Changing a minibinder against an Alistipes WYL domain-containing protein

The target is a WYL domain-containing protein from Alistipes, and the sequence used may be just one domain of it. Its site combines an exposed strand edge rich in arginine, a neighbouring hydrophobic patch, and the surrounding loops and helices.

Target sequence: MFKSKKKRAIESAIEHLSATLRHAAESLAAVADDVRVSRAEIRRDYICGGWTTPDLNRGLIISKLPEGYNAAIYTPPLNRKRTRLMRVFVRVDGDVLKACYDGVEHTITTNPLHDSITFPGYGTFLRDDQIFG

Starting minibinder, 78 residues: QILSKYGSEEIEIEEDDEDNLEEKAEEYIEKNKDEIKDDAEKILKIFKKRKGNPKAALIIIVIIVVWANGGDISFLFN

Computed backbone of the complex, before any changes:
Amino acid sequence: MFKSKKKRAIESAIEHLSATLRHAAESLAAVADDVRVSRAEIRRDYICGGWTTPDLNRGLIISKLPEGYNAAIYTPPLNRKRTRLMRVFVRVDGDVLKACYDGVEHTITTNPLHDSITFPGYGTFLRDDQIFG
Amino acid sequence: QILSKYGSEEIEIEEDDEDNLEEKAEEYIEKNKDEIKDDAEKILKIFKKRKGNPKAALIIIVIIVVWANGGDISFLFN
Repeated sequence: MFKSKKKRAIESAIEHLSATLRHAAESLAAVADDVRVSRAEIRRDYICGGWTTPDLNRGLIISKLPEGYNAAIYTPPLNRKRTRLMRVFVRVDGDVLKACYDGVEHTITTNPLHDSITFPGYGTFLRDDQIFG
Repeated sequence: QILSKYGSEEIEIEEDDEDNLEEKAEEYIEKNKDEIKDDAEKILKIFKKRKGNPKAALIIIVIIVVWANGGDISFLFN
């Protein structure tokens, strides 16, 4: 493998990643690529999806589970030698969201005015559409 | 199903491990694409908007997809 081929290999790897994931998604979800999320998800699932801190140093993806949510906080795949990920279960406790991480139970807060979500110790995240839009 | 844990789980991936983990992540995608299609599409859209190391991105996507389905990522680490 030559050095110029390493540059091309990186570009090719990006294309392969995109094509692999697109093929998986397209061959199975072909038609309705997209549309809408069911109305039934309006009330409690609005926190699901992708979020990012404004300094772009952390990402967050929230997914629905039967009894709460799964949150993944990760370092974006920039030119870093290490990638860190933390999965934490977020439970609903009345009107409040709770999660245990770093040895402590934290309250996870949302701010509807700014459409933001805060995980103490990891920052305040804005929805990806606001940042990358 | 399954909530494998109610607390939290942390992992760290170093650059030296990326080739091996990329291979396992690709195998997971190929074997599981029917089950992960909706999640993979959503997460792919998130990562298409970011620039970065493509090997790390693929590994991160697979880990997040596994976690989003309540799964265990031990298969990535022998």

In the starting model, the binder's strand pairs with the target's strand edge, while its two helices lie against the patch around target I61, Y74, P77 and L85. Every structure and outcome here comes from a computed prediction, with no affinity measured. Each mutant is built on the current lead, initially the starting design, and its changes are kept only if it improves on that lead. Residues belong to the binder unless marked as the target's.

1. E15D and K37Y both change the first helix. E15 rests against target K81 and shares a backbone hydrogen bond with it, while K37 only grazes target A24. The modelled interaction gets much weaker, and no reliable pose emerges. The shorter acid or the bulky ring could be responsible.

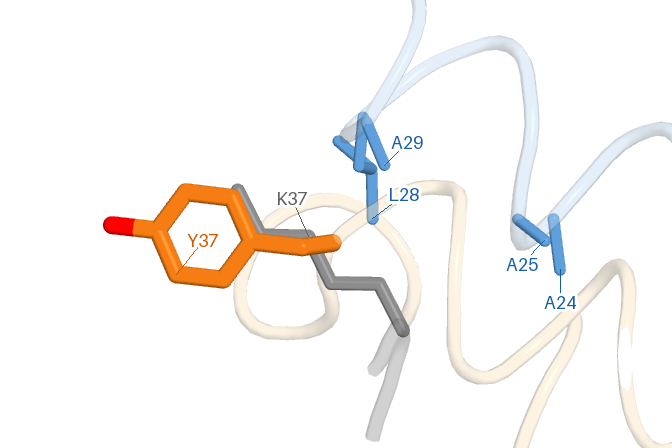
K37Y overlaid near target A24, A25 and L28, with the old side chain gray, the new one orange and target residues blue. These views use one predicted model apiece and draw its polar contacts as dashes; only those that persist from model to model count as bonds in the text.

2. F47Y comes with N53D. F47, on the first helix, sits against target Y74 and P77, and loop residue N53 makes a backbone hydrogen bond to that proline. The pair is predicted to diminish binding sharply, leaving the binder's placement uncertain. A hydroxyl or a charge may be costly beside this nonpolar patch.

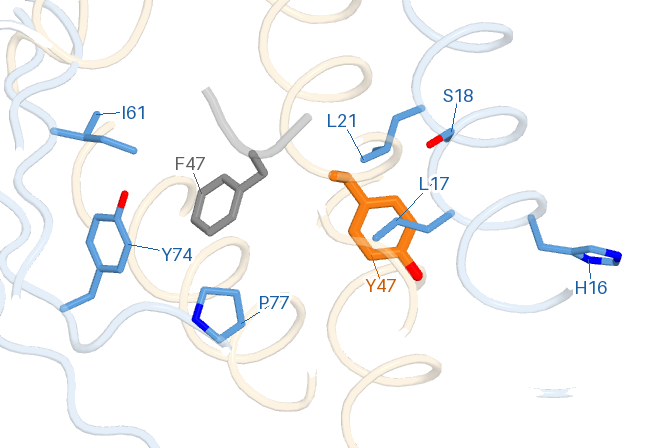
F47Y overlaid among target L17, L21, I61, Y74 and P77.

3. W67F shrinks a second-helix side chain that spans target A72, L85, M86 and R87. The modelled interaction gets weaker. Of those partners, F67 keeps only target R87, and I60 loses target L85, although K5 gains a salt bridge to target E67. The larger indole probably covers this surface better.

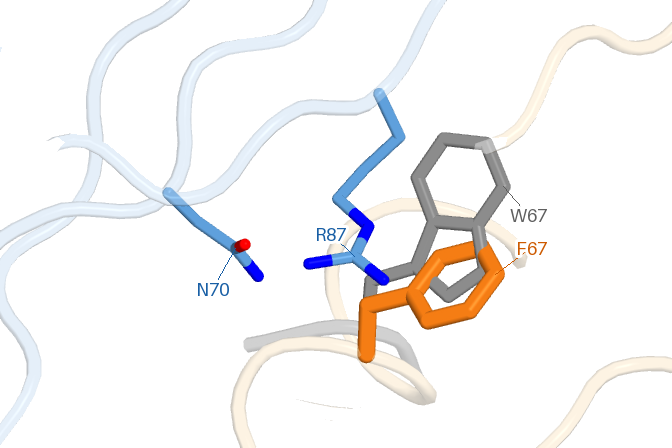
W67F beside target N70 and R87.

4. R50K alters a loop arginine that hydrogen-bonds to target T52 and Y74 and leans on target P76 and F132. Predicted binding falls steeply. The lysine merely brushes target F132 and G133, the binder shifts, and E15 and I46 lose contacts. Positive charge alone seems unable to replace arginine's flat, hydrogen-bonding guanidinium group.

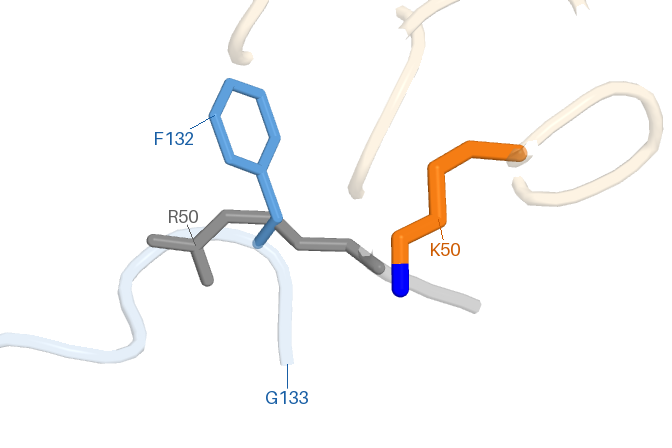
R50K with target F132 and G133.

5. F47V and I60K change one residue on each helix. Both originally touch target Y74 and P77, and I60 also reaches target T83 and L85. The modelled interaction weakens. In a shifted pose, both keep target P77 but lose target Y74, and K60 hydrogen-bonds to the backbone of target K81. Reduced hydrophobic coverage is a likely cause, though neither change is isolated.

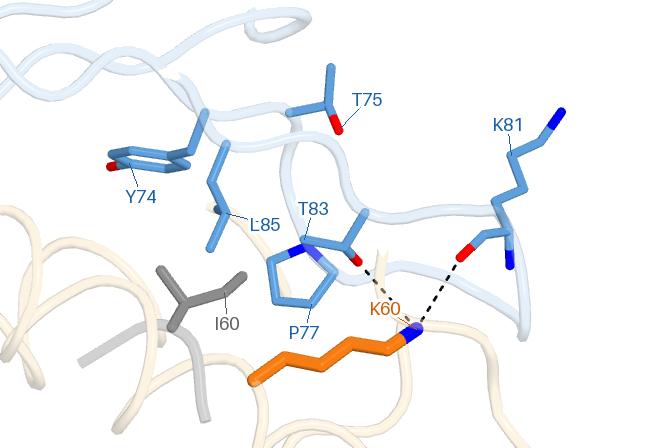
I60K among target Y74, P77, K81, T83 and L85.

6. E9Q is combined with W67F. Strand residue E9 holds target R87 through a backbone hydrogen bond and a salt bridge, while W67 covers target A72 and L85 through R87. This mutant is predicted to diminish binding. Q9 retains only the backbone bond, and F67 again keeps just target R87. Since W67F is unfavorable alone, the contribution of E9Q is unclear.

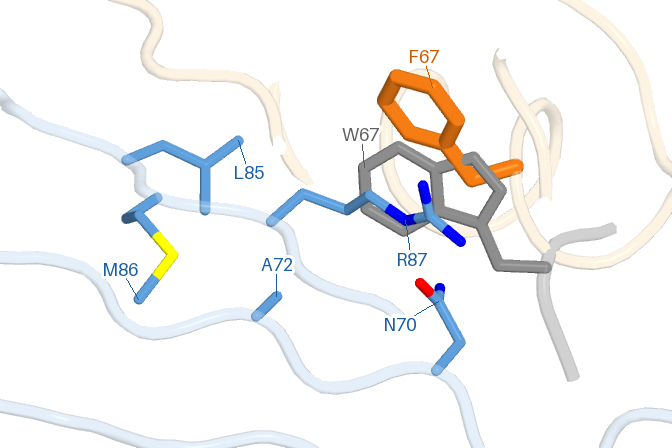
W67F with target N70, A72, L85, M86 and R87.

7. E41R reverses the charge of a first-helix residue lying against target A25. The modelled interaction becomes far weaker, with no dependable pose. That modest contact with alanine does not explain so large an effect.

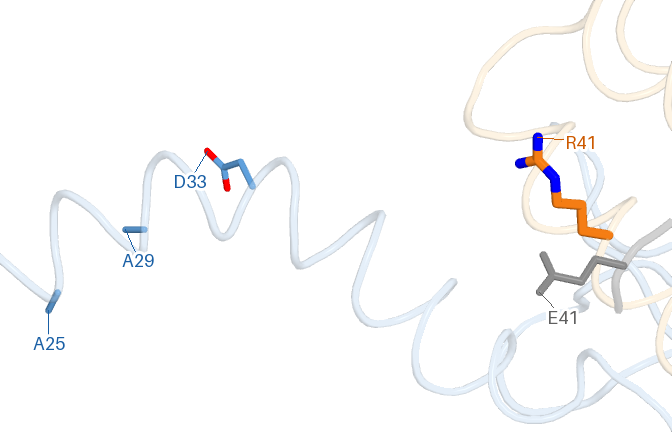
E41R near target A25, A29 and D33.

8. E12D is paired with K48E. On the strand, E12 forms salt bridges with target R82 and R84, whereas first-helix K48 hardly reaches target S18. Together they are predicted to diminish binding greatly, and the binder cannot be placed with confidence. Aspartate may be too short to bridge the arginines, but the charge reversal could also matter.

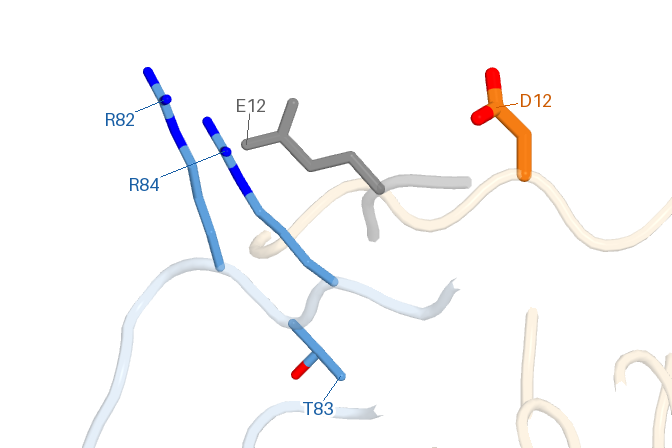
E12D overlaid beside target R82, T83 and R84.

9. I11R and F47L replace two hydrophobic residues. Strand residue I11 meets target L85 through both backbone pairing and packing, and F47 touches target Y74 and P77. A much weaker modelled interaction follows, without a trustworthy pose. Plausible causes are a charge beside the target's leucine and the loss of the aromatic ring.

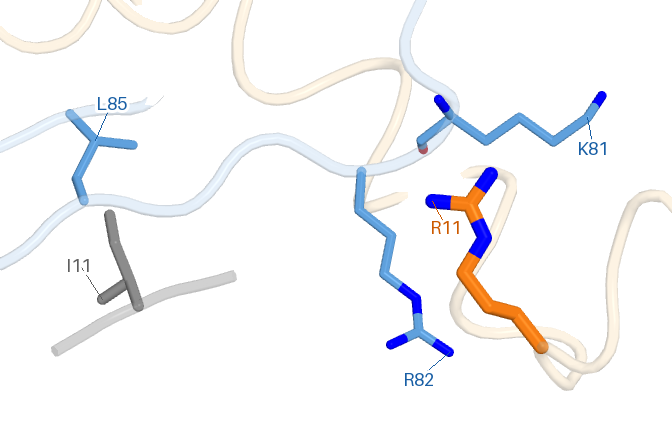
I11R overlaid near target K81, R82 and L85.

10. E9S shortens the strand residue that pairs with target R87 and forms a salt bridge to it. The modelled interaction gets weaker. Serine preserves the backbone bond but loses the salt bridge, and Y6 loses its hydrogen bond to target E67. These polar losses apparently outweigh new contacts with target I10 and T20 elsewhere.

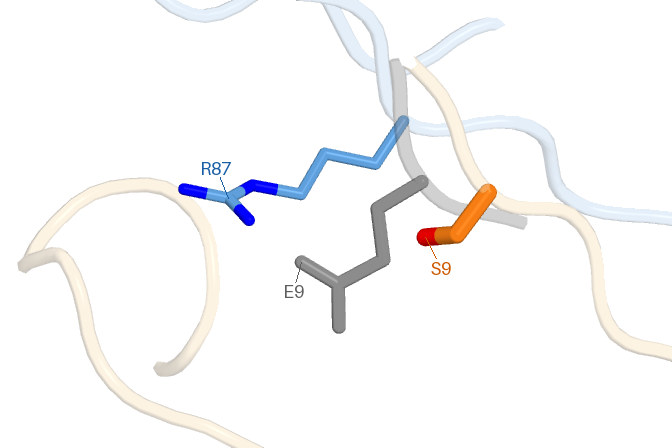
E9S next to target R87.

11. S8I comes with K33Y. S8 sits on the strand against target V88 and Y101, while K33, on the first helix, has no consistent partner. Predicted binding drops heavily, and no convincing pose is found. Isoleucine might crowd the strand pairing, or tyrosine the nearby target helix.

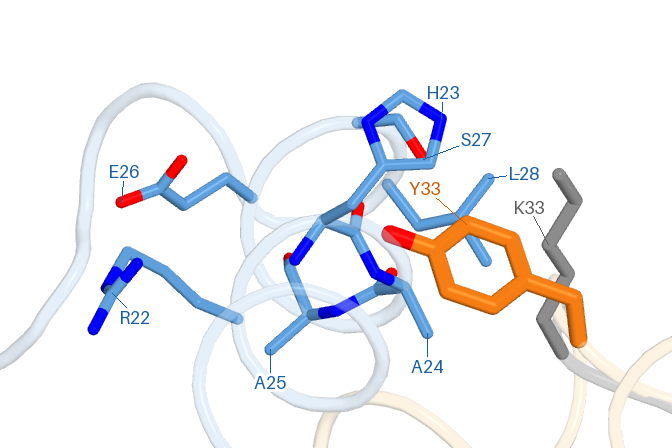
K33Y overlaid along target R22 through L28.

12. G7W puts a large side chain just before the strand, where glycine makes a backbone hydrogen bond with target F89. The change is predicted to diminish binding severely, and the pose becomes unreliable. This position probably needs glycine's small size or its backbone freedom.

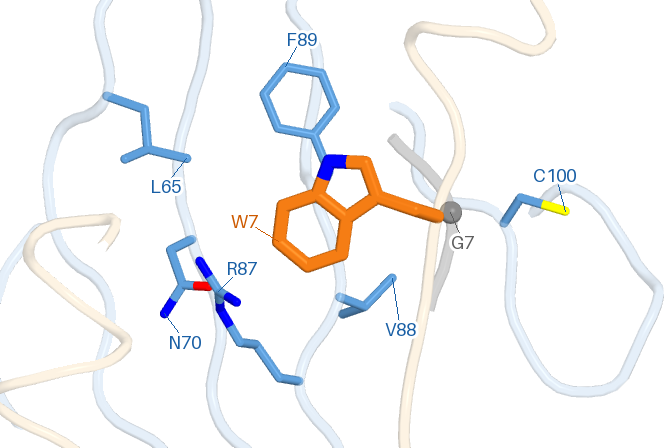
G7W among target N70, R87, V88, F89 and C100.

13. I13E and G52V alter the strand and the loop between the helices. I13 pairs with the backbone of target T83, and G52 skims target P77 and L78. The modelled interaction gets far weaker, with no settled placement. Glutamate may support the strand less well, or valine may strain the loop.

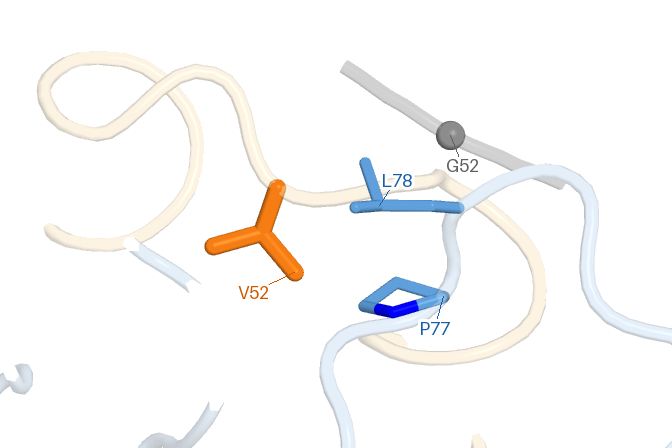
G52V overlaid beside target P77 and L78.

14. R50L puts a nonpolar residue in place of the arginine that bonds to target T52 and Y74 and touches target P76 and F132. Binding is predicted to diminish greatly, and no pose is reliable. Taken with R50K, this suggests that the site depends on arginine's reach and hydrogen-bonding geometry.

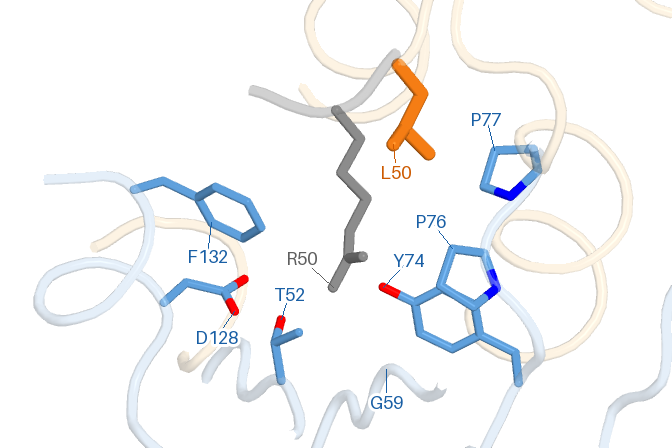
R50L overlaid among target T52, Y74, P76, D128 and F132.

15. L3F accompanies F47A. L3, in the opening loop, lightly touches target E67, and F47 lies against target Y74 and P77. The modelled interaction weakens. F3 finds no stable partner, A47 keeps only target P77, and the binder shifts, separating I11 from target L85 and I43 from target I61. The missing ring at 47 is the likelier cause, though it is not tested alone.

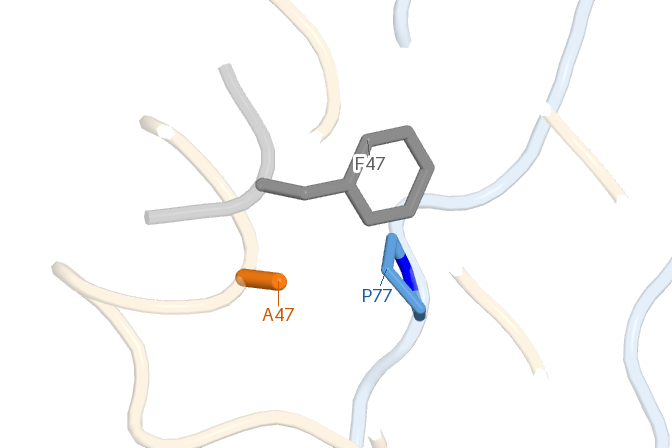
F47A next to target P77.

16. K42Y places an aromatic ring at a first-helix position with no lasting target contact. The modelled interaction gets much stronger, and this mutant becomes the current lead. Y42 lies against target A40, E41, I42 and G49, while E14, K37 and D39 gain contacts with target R82, A25 and I42, respectively. The ring probably extends the interface over surface that the flexible lysine left unused.

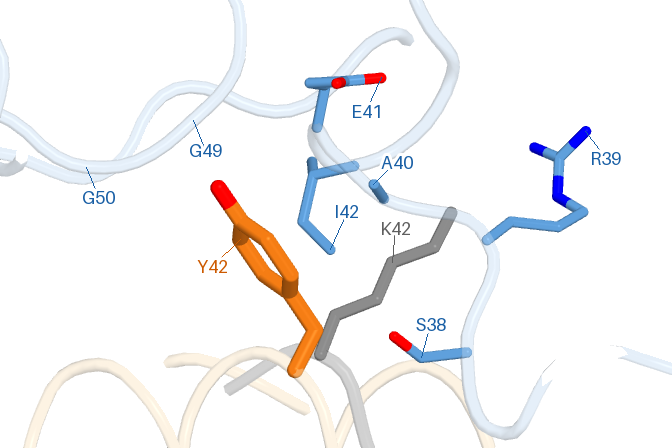
K42Y with target A40, E41, I42 and G49.

17. I46F enlarges a first-helix residue that touches target I61 in the current lead. It is predicted to diminish binding. F46 adds target G49, G50 and D128, but Y42 loses target E41, K49 its salt bridge to target D129, and N69 its hydrogen bond to target R43. The ring seems to gain contacts at the expense of other residues.

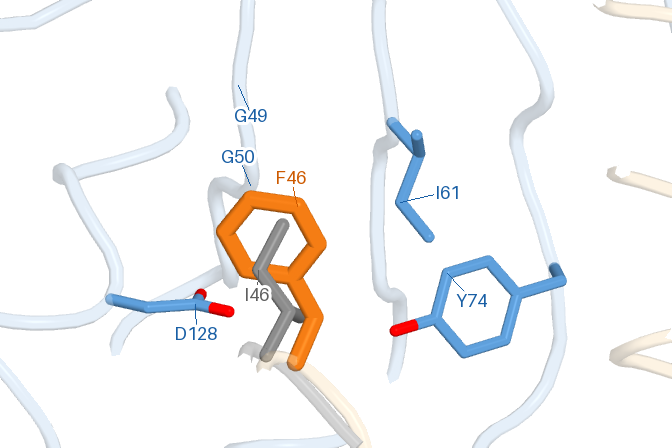
I46F among target G49, G50, I61, Y74 and D128.

18. N53S is paired with A68F. N53 bonds to the backbone of target P77, and second-helix A68 only grazes target R43, S63, L65 and N70. The pair is predicted to boost binding and joins K42Y in the current lead. S53 keeps the backbone bond, while F68 covers target I61, S63, N70, A71 and A72. Y42 now hydrogen-bonds to the backbones of target G49 and I62, though some contacts go, including E9's salt bridge. Filling space at 68 is a plausible reason, but the two changes cannot be separated.

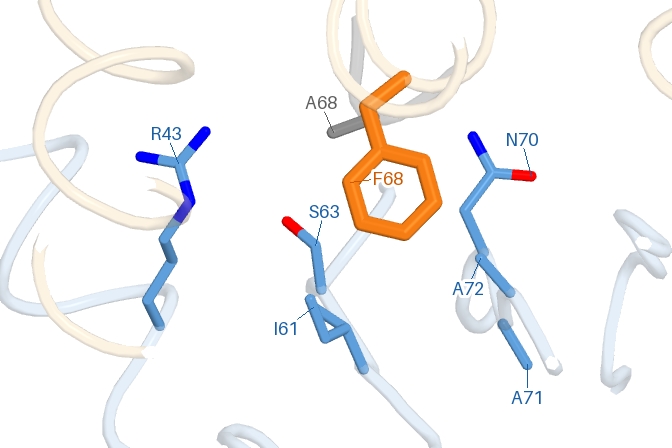
A68F among target R43, I61, S63, N70, A71 and A72.

19. Y42R replaces the tyrosine that bonds to the backbones of target G49 and I62 and rests on target G49 and S63. The modelled interaction gets weaker. Arginine just brushes target S63, while I46 loses target G49 and F47 loses target I61. With lysine also less favorable here, the site appears to prefer a hydroxyl-bearing ring to a flexible cation.

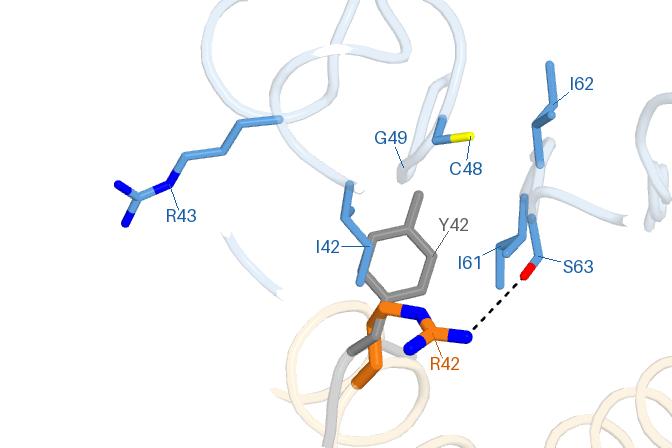
Y42R near target G49, I61, I62 and S63.

The best design overall is mutant 18, which carries K42Y, N53S and A68F and has a much stronger modelled interaction than the start.

Final sequence: QILSKYGSEEIEIEEDDEDNLEEKAEEYIEKNKDEIKDDAEYILKIFKKRKGSPKAALIIIVIIVVWFNGGDISFLFN

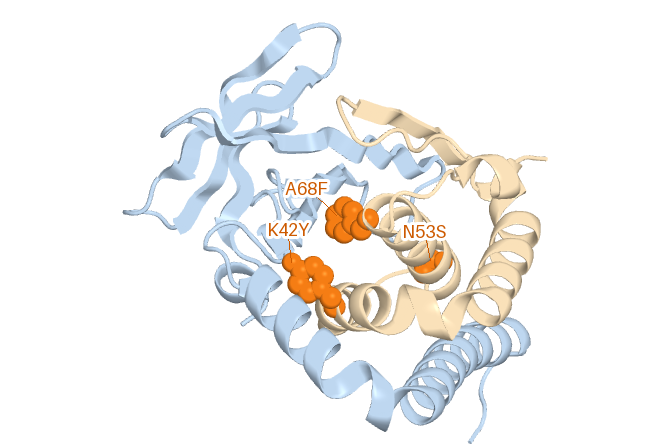
The final complex, with the target pale blue, the binder pale orange and the side chains changed by K42Y, N53S and A68F as orange spheres.

For this target, the predictions favor a binder that pairs its backbone along target K81 to F89. That stretch works best in the models with glycine at 7 and, judging from paired changes, a small residue at 8, isoleucines at 11 and 13, and glutamate at 12 to reach target R82 and R84. Glutamate also outperforms serine at 9, although its salt bridge is absent from the final model.

Beside the strand, the predictions favor broad hydrophobic coverage from F47, I60 and W67, with arginine at 50 bonding to target T52 and Y74. Tyrosine at 42 gives the clearest predicted gain, and phenylalanine at 68 together with serine at 53 adds to it. The changes to avoid are bulk at 7 or 46, a smaller ring at 67, lysine or leucine at 50, and arginine at 41 or 42. Replacing F47 or putting charge on the hydrophobic face also looks unfavorable, though that evidence comes only from paired changes.